The target is holo-[acyl-carrier-protein] synthase from Gammaproteobacteria: MRILGIGTDLASIPRMAGLLERHGERLARRILHPVEWPGYHSSAAPAAFLARRFAAKEAASKALGVGVGAHMRFMDVGVDHDARGRPLLVFSGRAAETAGRLGVKESHISITDDRDYALAFVILQG

We start from this nanobody, numbered straight along its chain: EVQLVESGGGLVQAGGSLRLFCAASGFTYPSLHDAWLRQAPGKRREWVADIDKDGSTYYADSVKDRFTISRDNAKNTVSLQMNSLKPEDTAIYFCARQVAVGRGGGKSSGSAKTYWGQGTQVTVSS

Backbone model:
């Protein structure tokens, strides 16, 4: 297997908090995949949650080599978790079409955050 | 070796029905996400339907209310019931499964693998 792409993104939690304050639930609907809604609704820190998920989708977009919109929507990429709580990428809709076309077989994601920033790193192999 | 094998394709008259099956074998991890996609001659691969690990289902607008995705965990199969078939539904249909893979690392990182079937031909005659 070879690396098809690598992507990383850094998202400001305060900036996300400001966007959430201005746009409310509309912002979350543009970012979140259906599998992510239960976690969002139960989160004590919704801005940090959204920042982590935004960073994950941007990192995935960069790893796929496409811009968000034309070939991939944010809500088409989900972050789910295994039984141990490890993050896992899920591709649906246009993202699944693109990942399939590019021959993606494995995805790797790492997500972390600090007070002001969330970071995601994605490797795609095929 | 893990594999997905589609079956149930064939020739059917417009207005008819077909049921596709995706037999999963050799998987040691539960499914994270299963999908059906299709590719018509000369067209890009198109997303059709998803079923997530919790059983929630999602459909492309072009097939909504005509197609039903379901999963039988006891038989390790994913199905696509296709009703009211149209000539534009003619395509090779592929199933895909995403599973968590147990690679090392902390709780902030994880890996998923996508498996594809080889496809089954559906031809809808007018």
């Amino acid at each position: 297997m070879r690396i098809l792409g690598i992507g990383t993104d850094l998202a400001s939690i305060p900036r996300m908090a400001g966007l959430l304050e201005r746009h409310g639930e509309r912002l979350a609907r543009r970012i979140l995949h259906p599998v992510e809604w239960p976690g969002y609704h139960s989160s004590a820190a919704p801005a940090a949650f959204l920042a982590r998920r935004f960073a994950a989708k941007e990192a995935a977009s960069k790893a796929l080599g496409v811009g968000v919109g034309a070939h991939m929507r944010f809500m088409d990429v989900g972050v789910d978790h295994d039984a141990r709580g490890r993050p896992l990428l899920v591709f649906s809709g246009r993202a699944a079409e693109t990942a399939g076309r590019l021959g993606v077989k494995e995805s790797h994601i790492s997500i972390t955050d600090d007070r002001d920033y969330a970071l995601a790193f994605v490797i795609l192999q095929g | 070796e893990v594999q997905l094998v589609e079956s149930g394709g064939g020739l059917v008259q417009a207005g008819g029905s077909l049921r596709l099956f995706c037999a999963a074998s050799g998987f040691t991890y539960p499914s994270l996400h299963d999908a059906w996609l299709r590719q018509a001659p000369g067209k890009r691969r198109e997303w059709v339907a998803d079923i997530d690990k919790d059983g929630s289902t999602y459909y492309a607008d072009s097939v909504k209310d005509r197609f039903t995705i379901s999963r039988d965990n006891a038989k390790n199969t994913v199905s696509l019931q296709m009703n009211s078939l149209k000539p534009e539904d003619t395509a090779i249909y592929f199933c895909a499964r995403q599973v968590a893979v147990g690679r090392g690392g902390g709780k902030s990182s994880g890996s998923a693998k996508t498996y594809w079937g080889q496809g089954t031909q559906v031809t809808v005659s007018s």

Every structure here is a computed model of target and binder, and every outcome is a prediction drawn from those models, not a measurement.

Our first variant is Q98->M/R103->L, both in CDR3, and it ranks about level with the starting design. The glutamine hydrogen-bonds to the backbone of target F91, whereas methionine rests against target V90. Leucine at 103 keeps a backbone hydrogen bond to target R86 but gives up the salt bridge to E106. New packing may offset the lost polar contacts. The starting design remains the parent, the best so far, on which we build.

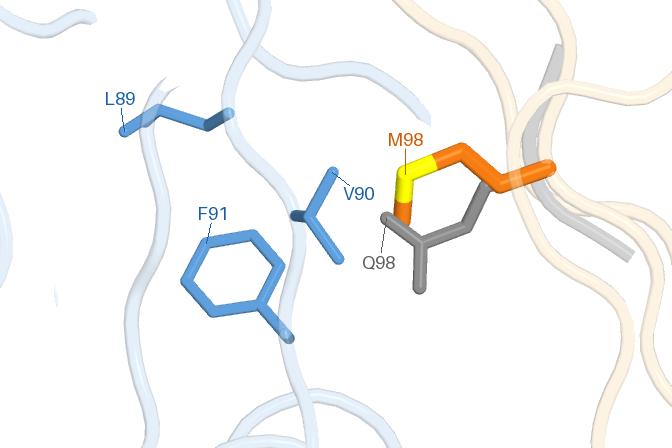
Q98->M beside target L89, V90 and F91, with the old side chain gray, the new one orange and target residues blue. Dashes in these pictures mark polar contacts in a single prediction; the discussion ignores those that don't recur across predictions.

Next comes A112->E, also in CDR3, and predicted affinity falls sharply. The alanine pairs backbone to backbone with target S107, as strands do in a sheet. With glutamate, the nanobody cannot be placed reliably, so we can only infer that a larger, charged side chain fits badly here.

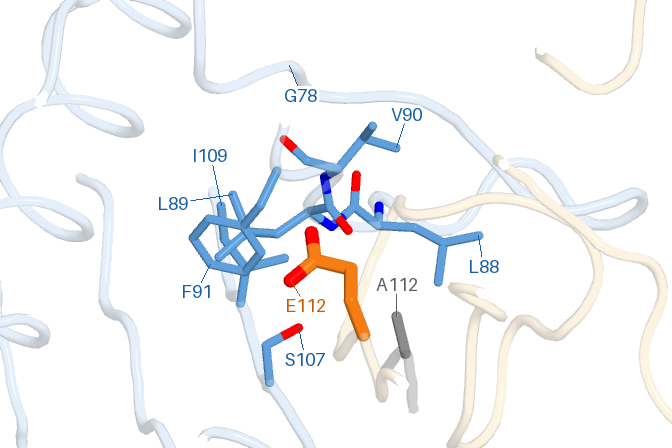
A112->E laid onto the parent's pose, near target L88, L89, F91 and S107.

In CDR1, L32->Y makes a far poorer predicted binder. The leucine nestles against target D80, L88 and V90, while the tyrosine variant has no dependable binding pose. This largely hydrophobic spot probably lacks room for the ring.

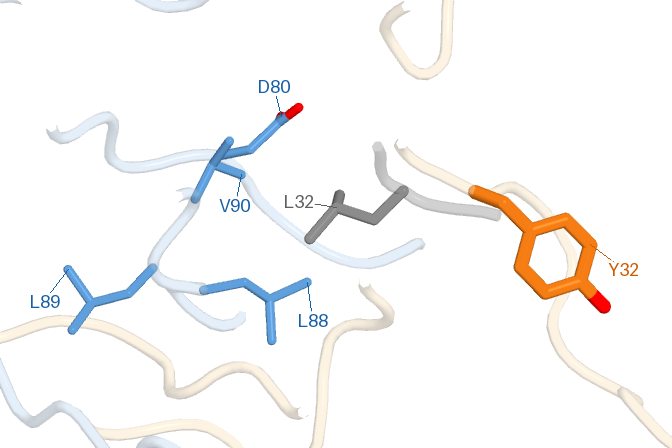
L32->Y laid onto the parent's pose, with target D80, L88 and V90.

With K113->R in CDR3, predicted affinity rises. Both lysine and arginine lie against target E106 and form a salt bridge with it, so the contacts alone don't explain the gain. Arginine's broad guanidinium group may meet the carboxylate with better geometry. This variant becomes the parent.

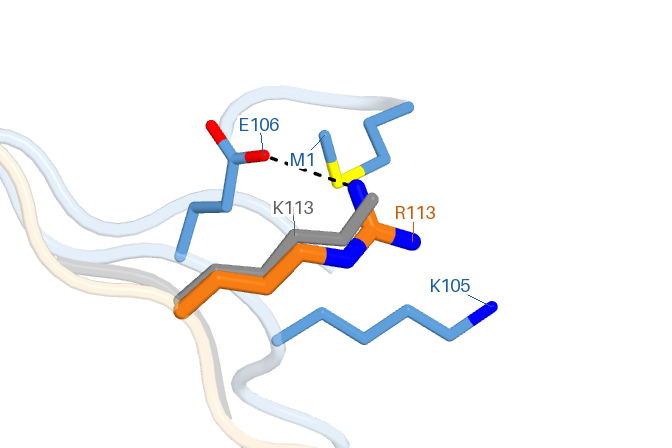
K113->R with target M1, K105 and E106.

Turning to CDR2, Y58->S ranks far lower. Tyrosine leans on P34 in a target helix, and with serine the modeled complex becomes uncertain. Aromatic rings pack well against proline, and serine is presumably too small to supply that surface.

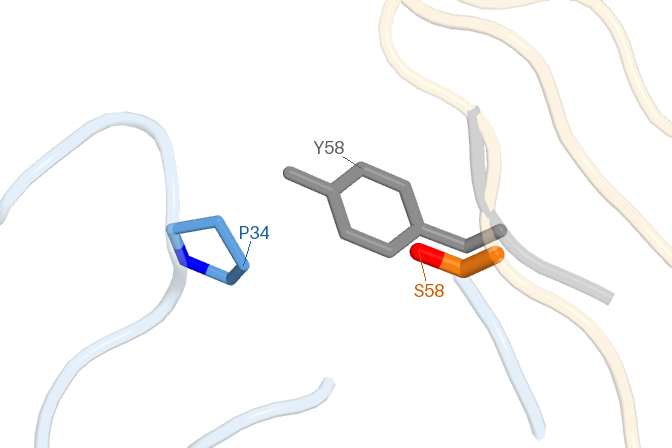
Y58->S beside target P34.

Now take Q98->K, for which predicted affinity is much lower. The parent's glutamine hydrogen-bonds to the backbone of target F91, and the lysine variant yields no trustworthy pose. A plausible cost is placing a charge beside the target's hydrophobic V90 and F91.

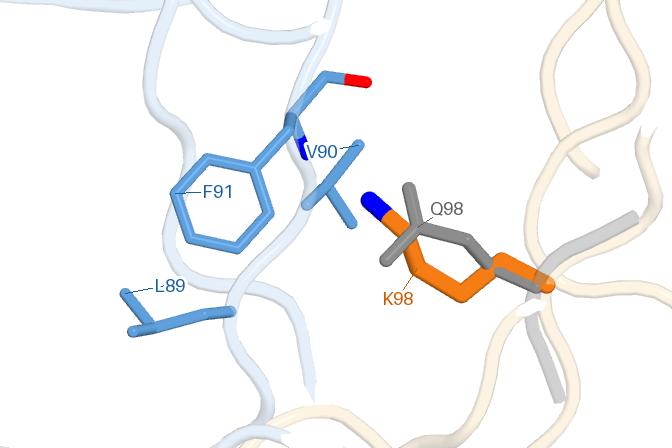
Q98->K laid onto the parent's pose, near target L89, V90 and F91.

T114->D, toward the end of CDR3, ranks far below the parent. The threonine pairs its backbone with that of target K105, and no clear binding mode emerges with aspartate. Aspartate favors strands less than threonine does and is costly to shield from water, and either property could matter.

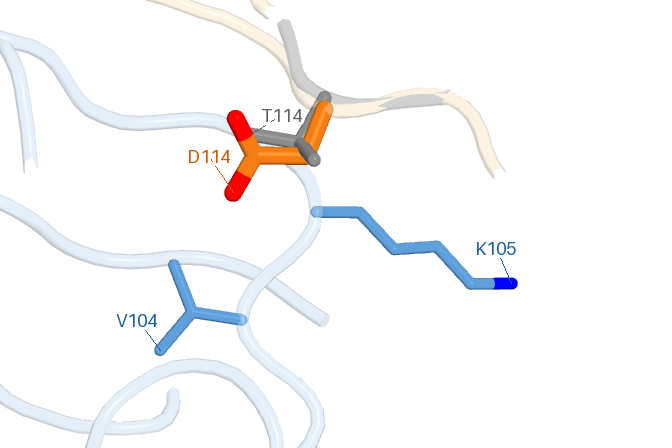
T114->D laid onto the parent's pose, next to target V104 and K105.

The CDR3 pair R103->G/S108->P is a poorer predicted binder. Glycine exchanges the salt bridge to target E106 for a backbone hydrogen bond to target R84. Proline, which has no amide hydrogen, loses serine's backbone pairing with target I111 and only grazes H108. Nearby, binder S109 comes off target S110, and binder G110 loses its bond to target P87. The strand pairing seems to fray, though we cannot separate the two mutations.

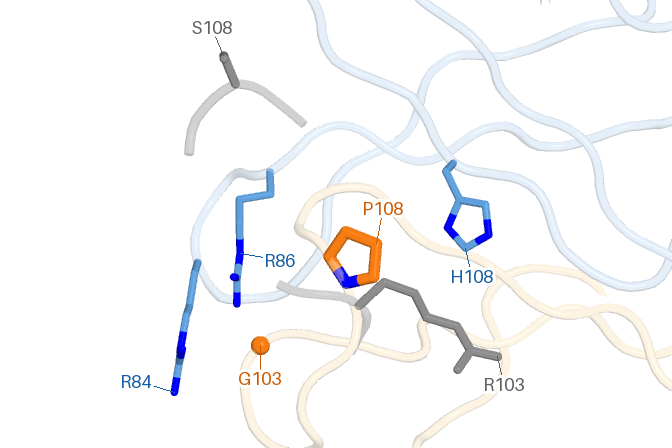
S108->P and R103->G near target R84, R86 and H108, with the parent laid onto the new pose.

Predicted affinity falls steeply with G110->L/R113->L, again in CDR3. In the parent, G110 bonds backbone to backbone with target P87 and I109, and R113 holds the salt bridge to target E106. The variant has no reliable pose. Leucine might crowd the first site and cannot supply a charge at the second, so either mutation could be responsible.

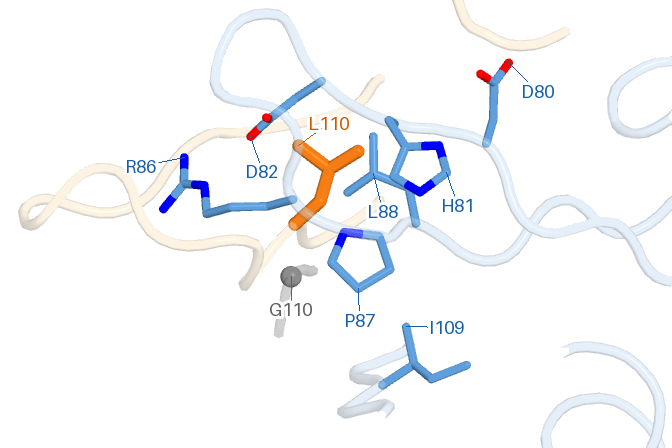
G110->L laid onto the parent's pose, among target R86, P87, L88 and I109.

R103->Y/S109->R ranks much lower than the parent. The salt bridge from 103 to target E106 goes, as does the packing of 109 against target S110, and neither new residue finds a lasting partner. The nanobody also shifts, and its K53 no longer rests against target D80. The damage reaches beyond the mutated loop, and we cannot assign it to one mutation.

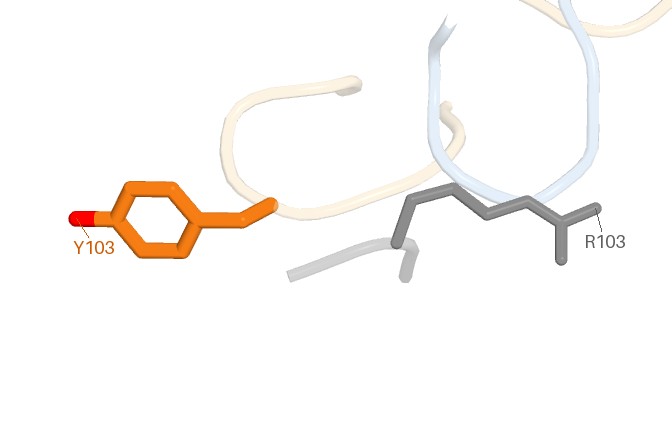
R103->Y, with the parent laid onto the new pose and no target residue close enough to draw.

What about G110->L alone? It is a far poorer predicted binder. Where glycine pairs with the backbone of target P87 and I109, leucine leaves the complex unresolved, even with R113 in place. So this mutation is enough by itself to cause a large drop, probably because such a close approach leaves little room for a side chain.

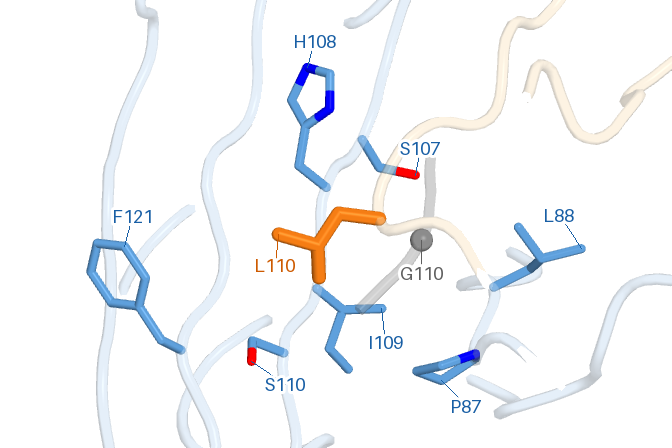
G110->L laid onto the parent's pose, near target P87, H108, I109 and F121.

With T114->I, predicted affinity is higher. Isoleucine keeps the backbone bond to target K105 and adds packing against target F91. Like threonine, it is beta-branched and suits a strand, but it is nonpolar. A preference for such a side chain would also fit the aspartate result.

Elsewhere, binder H33 and Q98 gain packing against target S92 and F91, respectively. Binder D50 gains a hydrogen bond to the backbone of target G93, while binder K53 loses its bond to target H81. We carry I114 forward alongside R113.

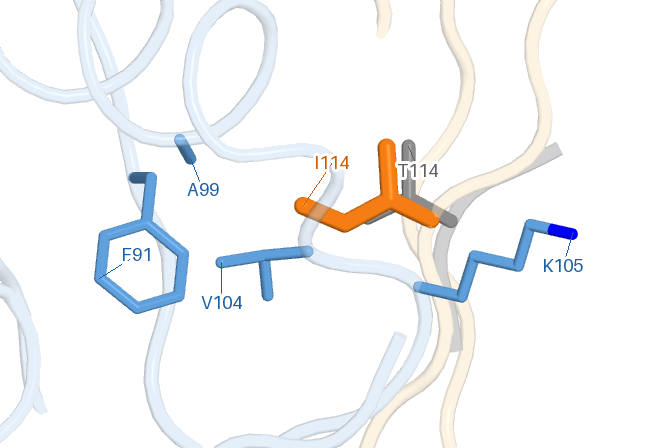
T114->I with target F91, A99, V104 and K105.

H33->T/S109->T, in CDR1 and CDR3, leaves predicted affinity essentially unchanged. Threonine at 33 still touches target V90 but no longer S92, while threonine at 109 adds a hydrogen bond to its packing against target S110. Binder D50 switches its hydrogen bond from target G93 to S92. These small trades may cancel, and we keep the parent.

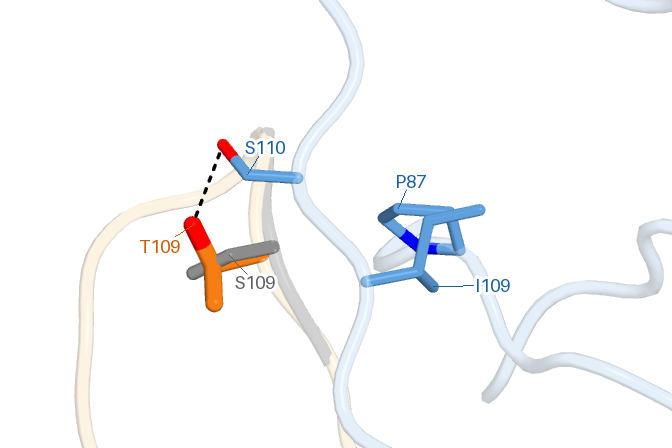
S109->T beside target P87, I109 and S110.

The CDR3 variant K107->G/S109->Y ranks on a par with the parent. The lysine only brushes target R84 through P87, and glycine only brushes R86, so there is apparently little to lose. Tyrosine lies against target S110, as serine does. Binder S108 loses its backbone bond to target I111, and binder L37 and A112 come away from target A96 and L88, without an evident net cost. Neither mutation is kept.

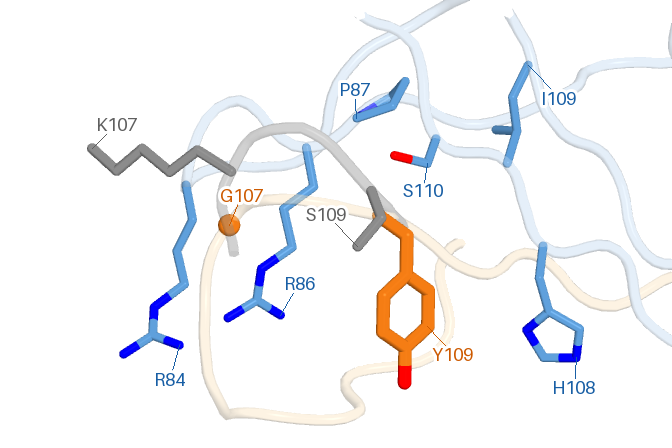
S109->Y and K107->G with target R84, R86, P87 and S110.

Back at position 98, Q98->L lowers predicted affinity. In this parent, glutamine packs against target V90 and F91 and hydrogen-bonds to the F91 backbone. Leucine retains only the V90 contact. Binder L32 and H33 also lose packing against target V90 and S92, while binder D50 switches from target G93 to S92 and binder W116 gains a bond to the backbone of target V104. Methionine was tolerated earlier, though beside another mutation, so leucine's branched shape may matter as well as the missing amide.

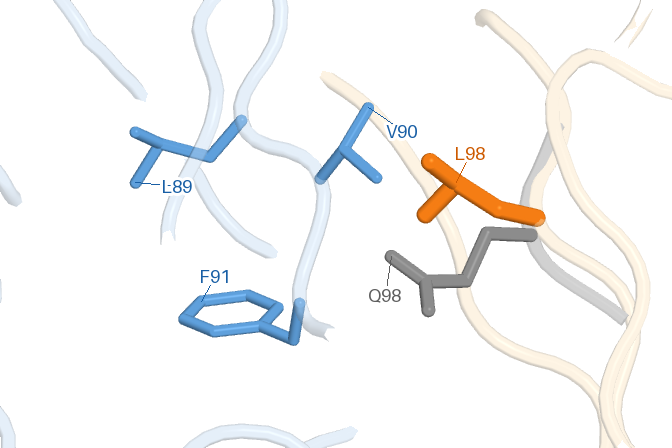
Q98->L next to target L89, V90 and F91.

S108->T makes no appreciable difference to the ranking. Threonine preserves the backbone pairing with target I111 and adds a backbone hydrogen bond to target S110, while binder L37 and A112 lose touch with target A96 and L88. A position that works through its main chain can plausibly take either of these similar residues. The parent stays.

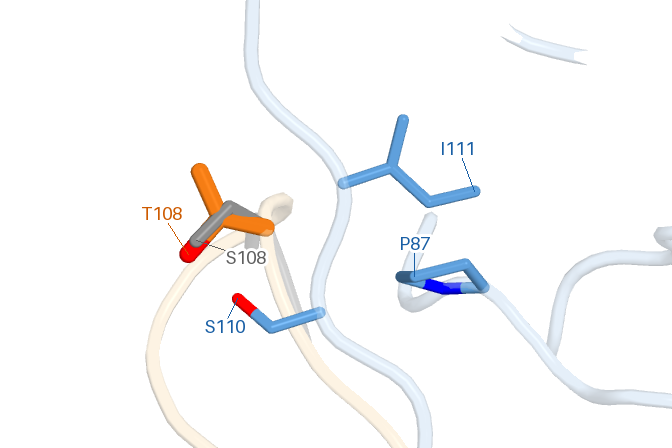
S108->T with target P87, S110 and I111.

For A112->K, predicted affinity is far lower. Alanine sits against target L88, whereas lysine reaches target L89 and F91 and hydrogen-bonds to the L89 backbone. The pairing with target S107 survives, but binder H33 loses packing against target S92, binder Q98 comes off target V90, and binder D50 loses its bond to target G93. Since glutamate also ranks far lower here, the likely problem is a long, charged side chain of either sign.

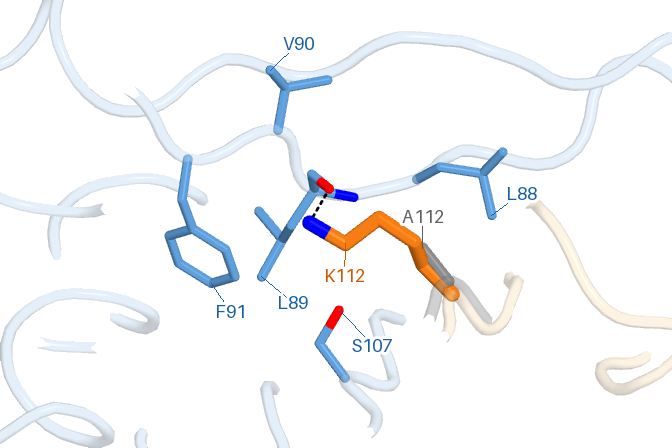
A112->K among target L88, L89, F91 and S107.

D52->N/G102->D, in CDR2 and CDR3, is a better predicted binder. Asparagine rests against target V35 just as aspartate does. At 102, glycine has no consistent partner, and the new aspartate forms a salt bridge with target R86. That bridge is a tempting explanation, but removing a charge beside a valine could help too, and no variant isolates either. The gain comes even though binder L37, A112 and I114 lose their packing against target A96, L88 and F91, respectively. Both mutations are kept.

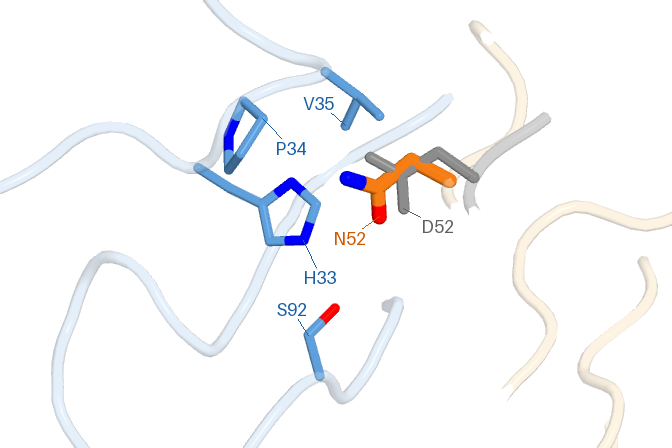
D52->N with target H33, P34, V35 and S92.

That makes D52->N/G102->D/K113->R/T114->I the best design of the series, ranking far higher than the start, with a confidently modeled interface.

Here is its sequence: EVQLVESGGGLVQAGGSLRLFCAASGFTYPSLHDAWLRQAPGKRREWVADINKDGSTYYADSVKDRFTISRDNAKNTVSLQMNSLKPEDTAIYFCARQVAVDRGGGKSSGSARIYWGQGTQVTVSS

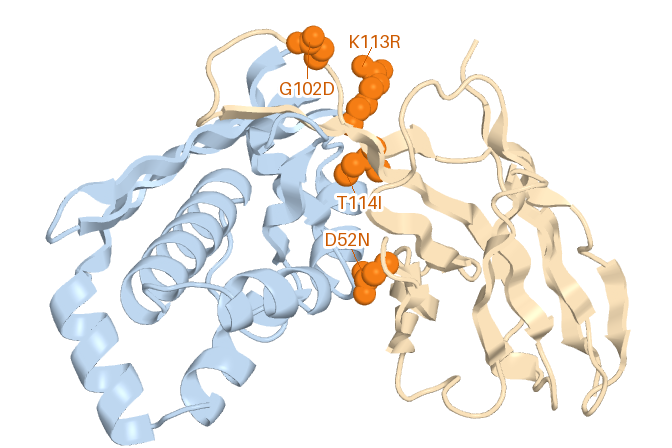
The final complex, with the target pale blue, the binder pale orange and the side chains that differ from the start as orange spheres.

So what does this target want? The predictions favor a CDR3 that runs along the target's strand from K105 to I111, pairing through the backbone at binder positions 108, 110, 112 and 114. They favor glycine at 110, a small alanine at 112 and nonpolar, beta-branched isoleucine at 114. Around that strand they favor matched charges, with binder R113 facing target E106 and, less certainly, binder D102 facing target R86, introduced together with a neutral N52.

Beside the strand, the models prefer leucine at binder 32 against target L88 and V90, glutamine at binder 98 against target F91, and tyrosine at binder 58 over target P34. Binder positions 107 to 109 allow some variety, although the paired variants containing P108 or R109 rank lower. Above all, the predictions argue against added bulk at binder 32 or 110, against charges at 98, 112 or 114, and against trading the ring at 58 for a small side chain.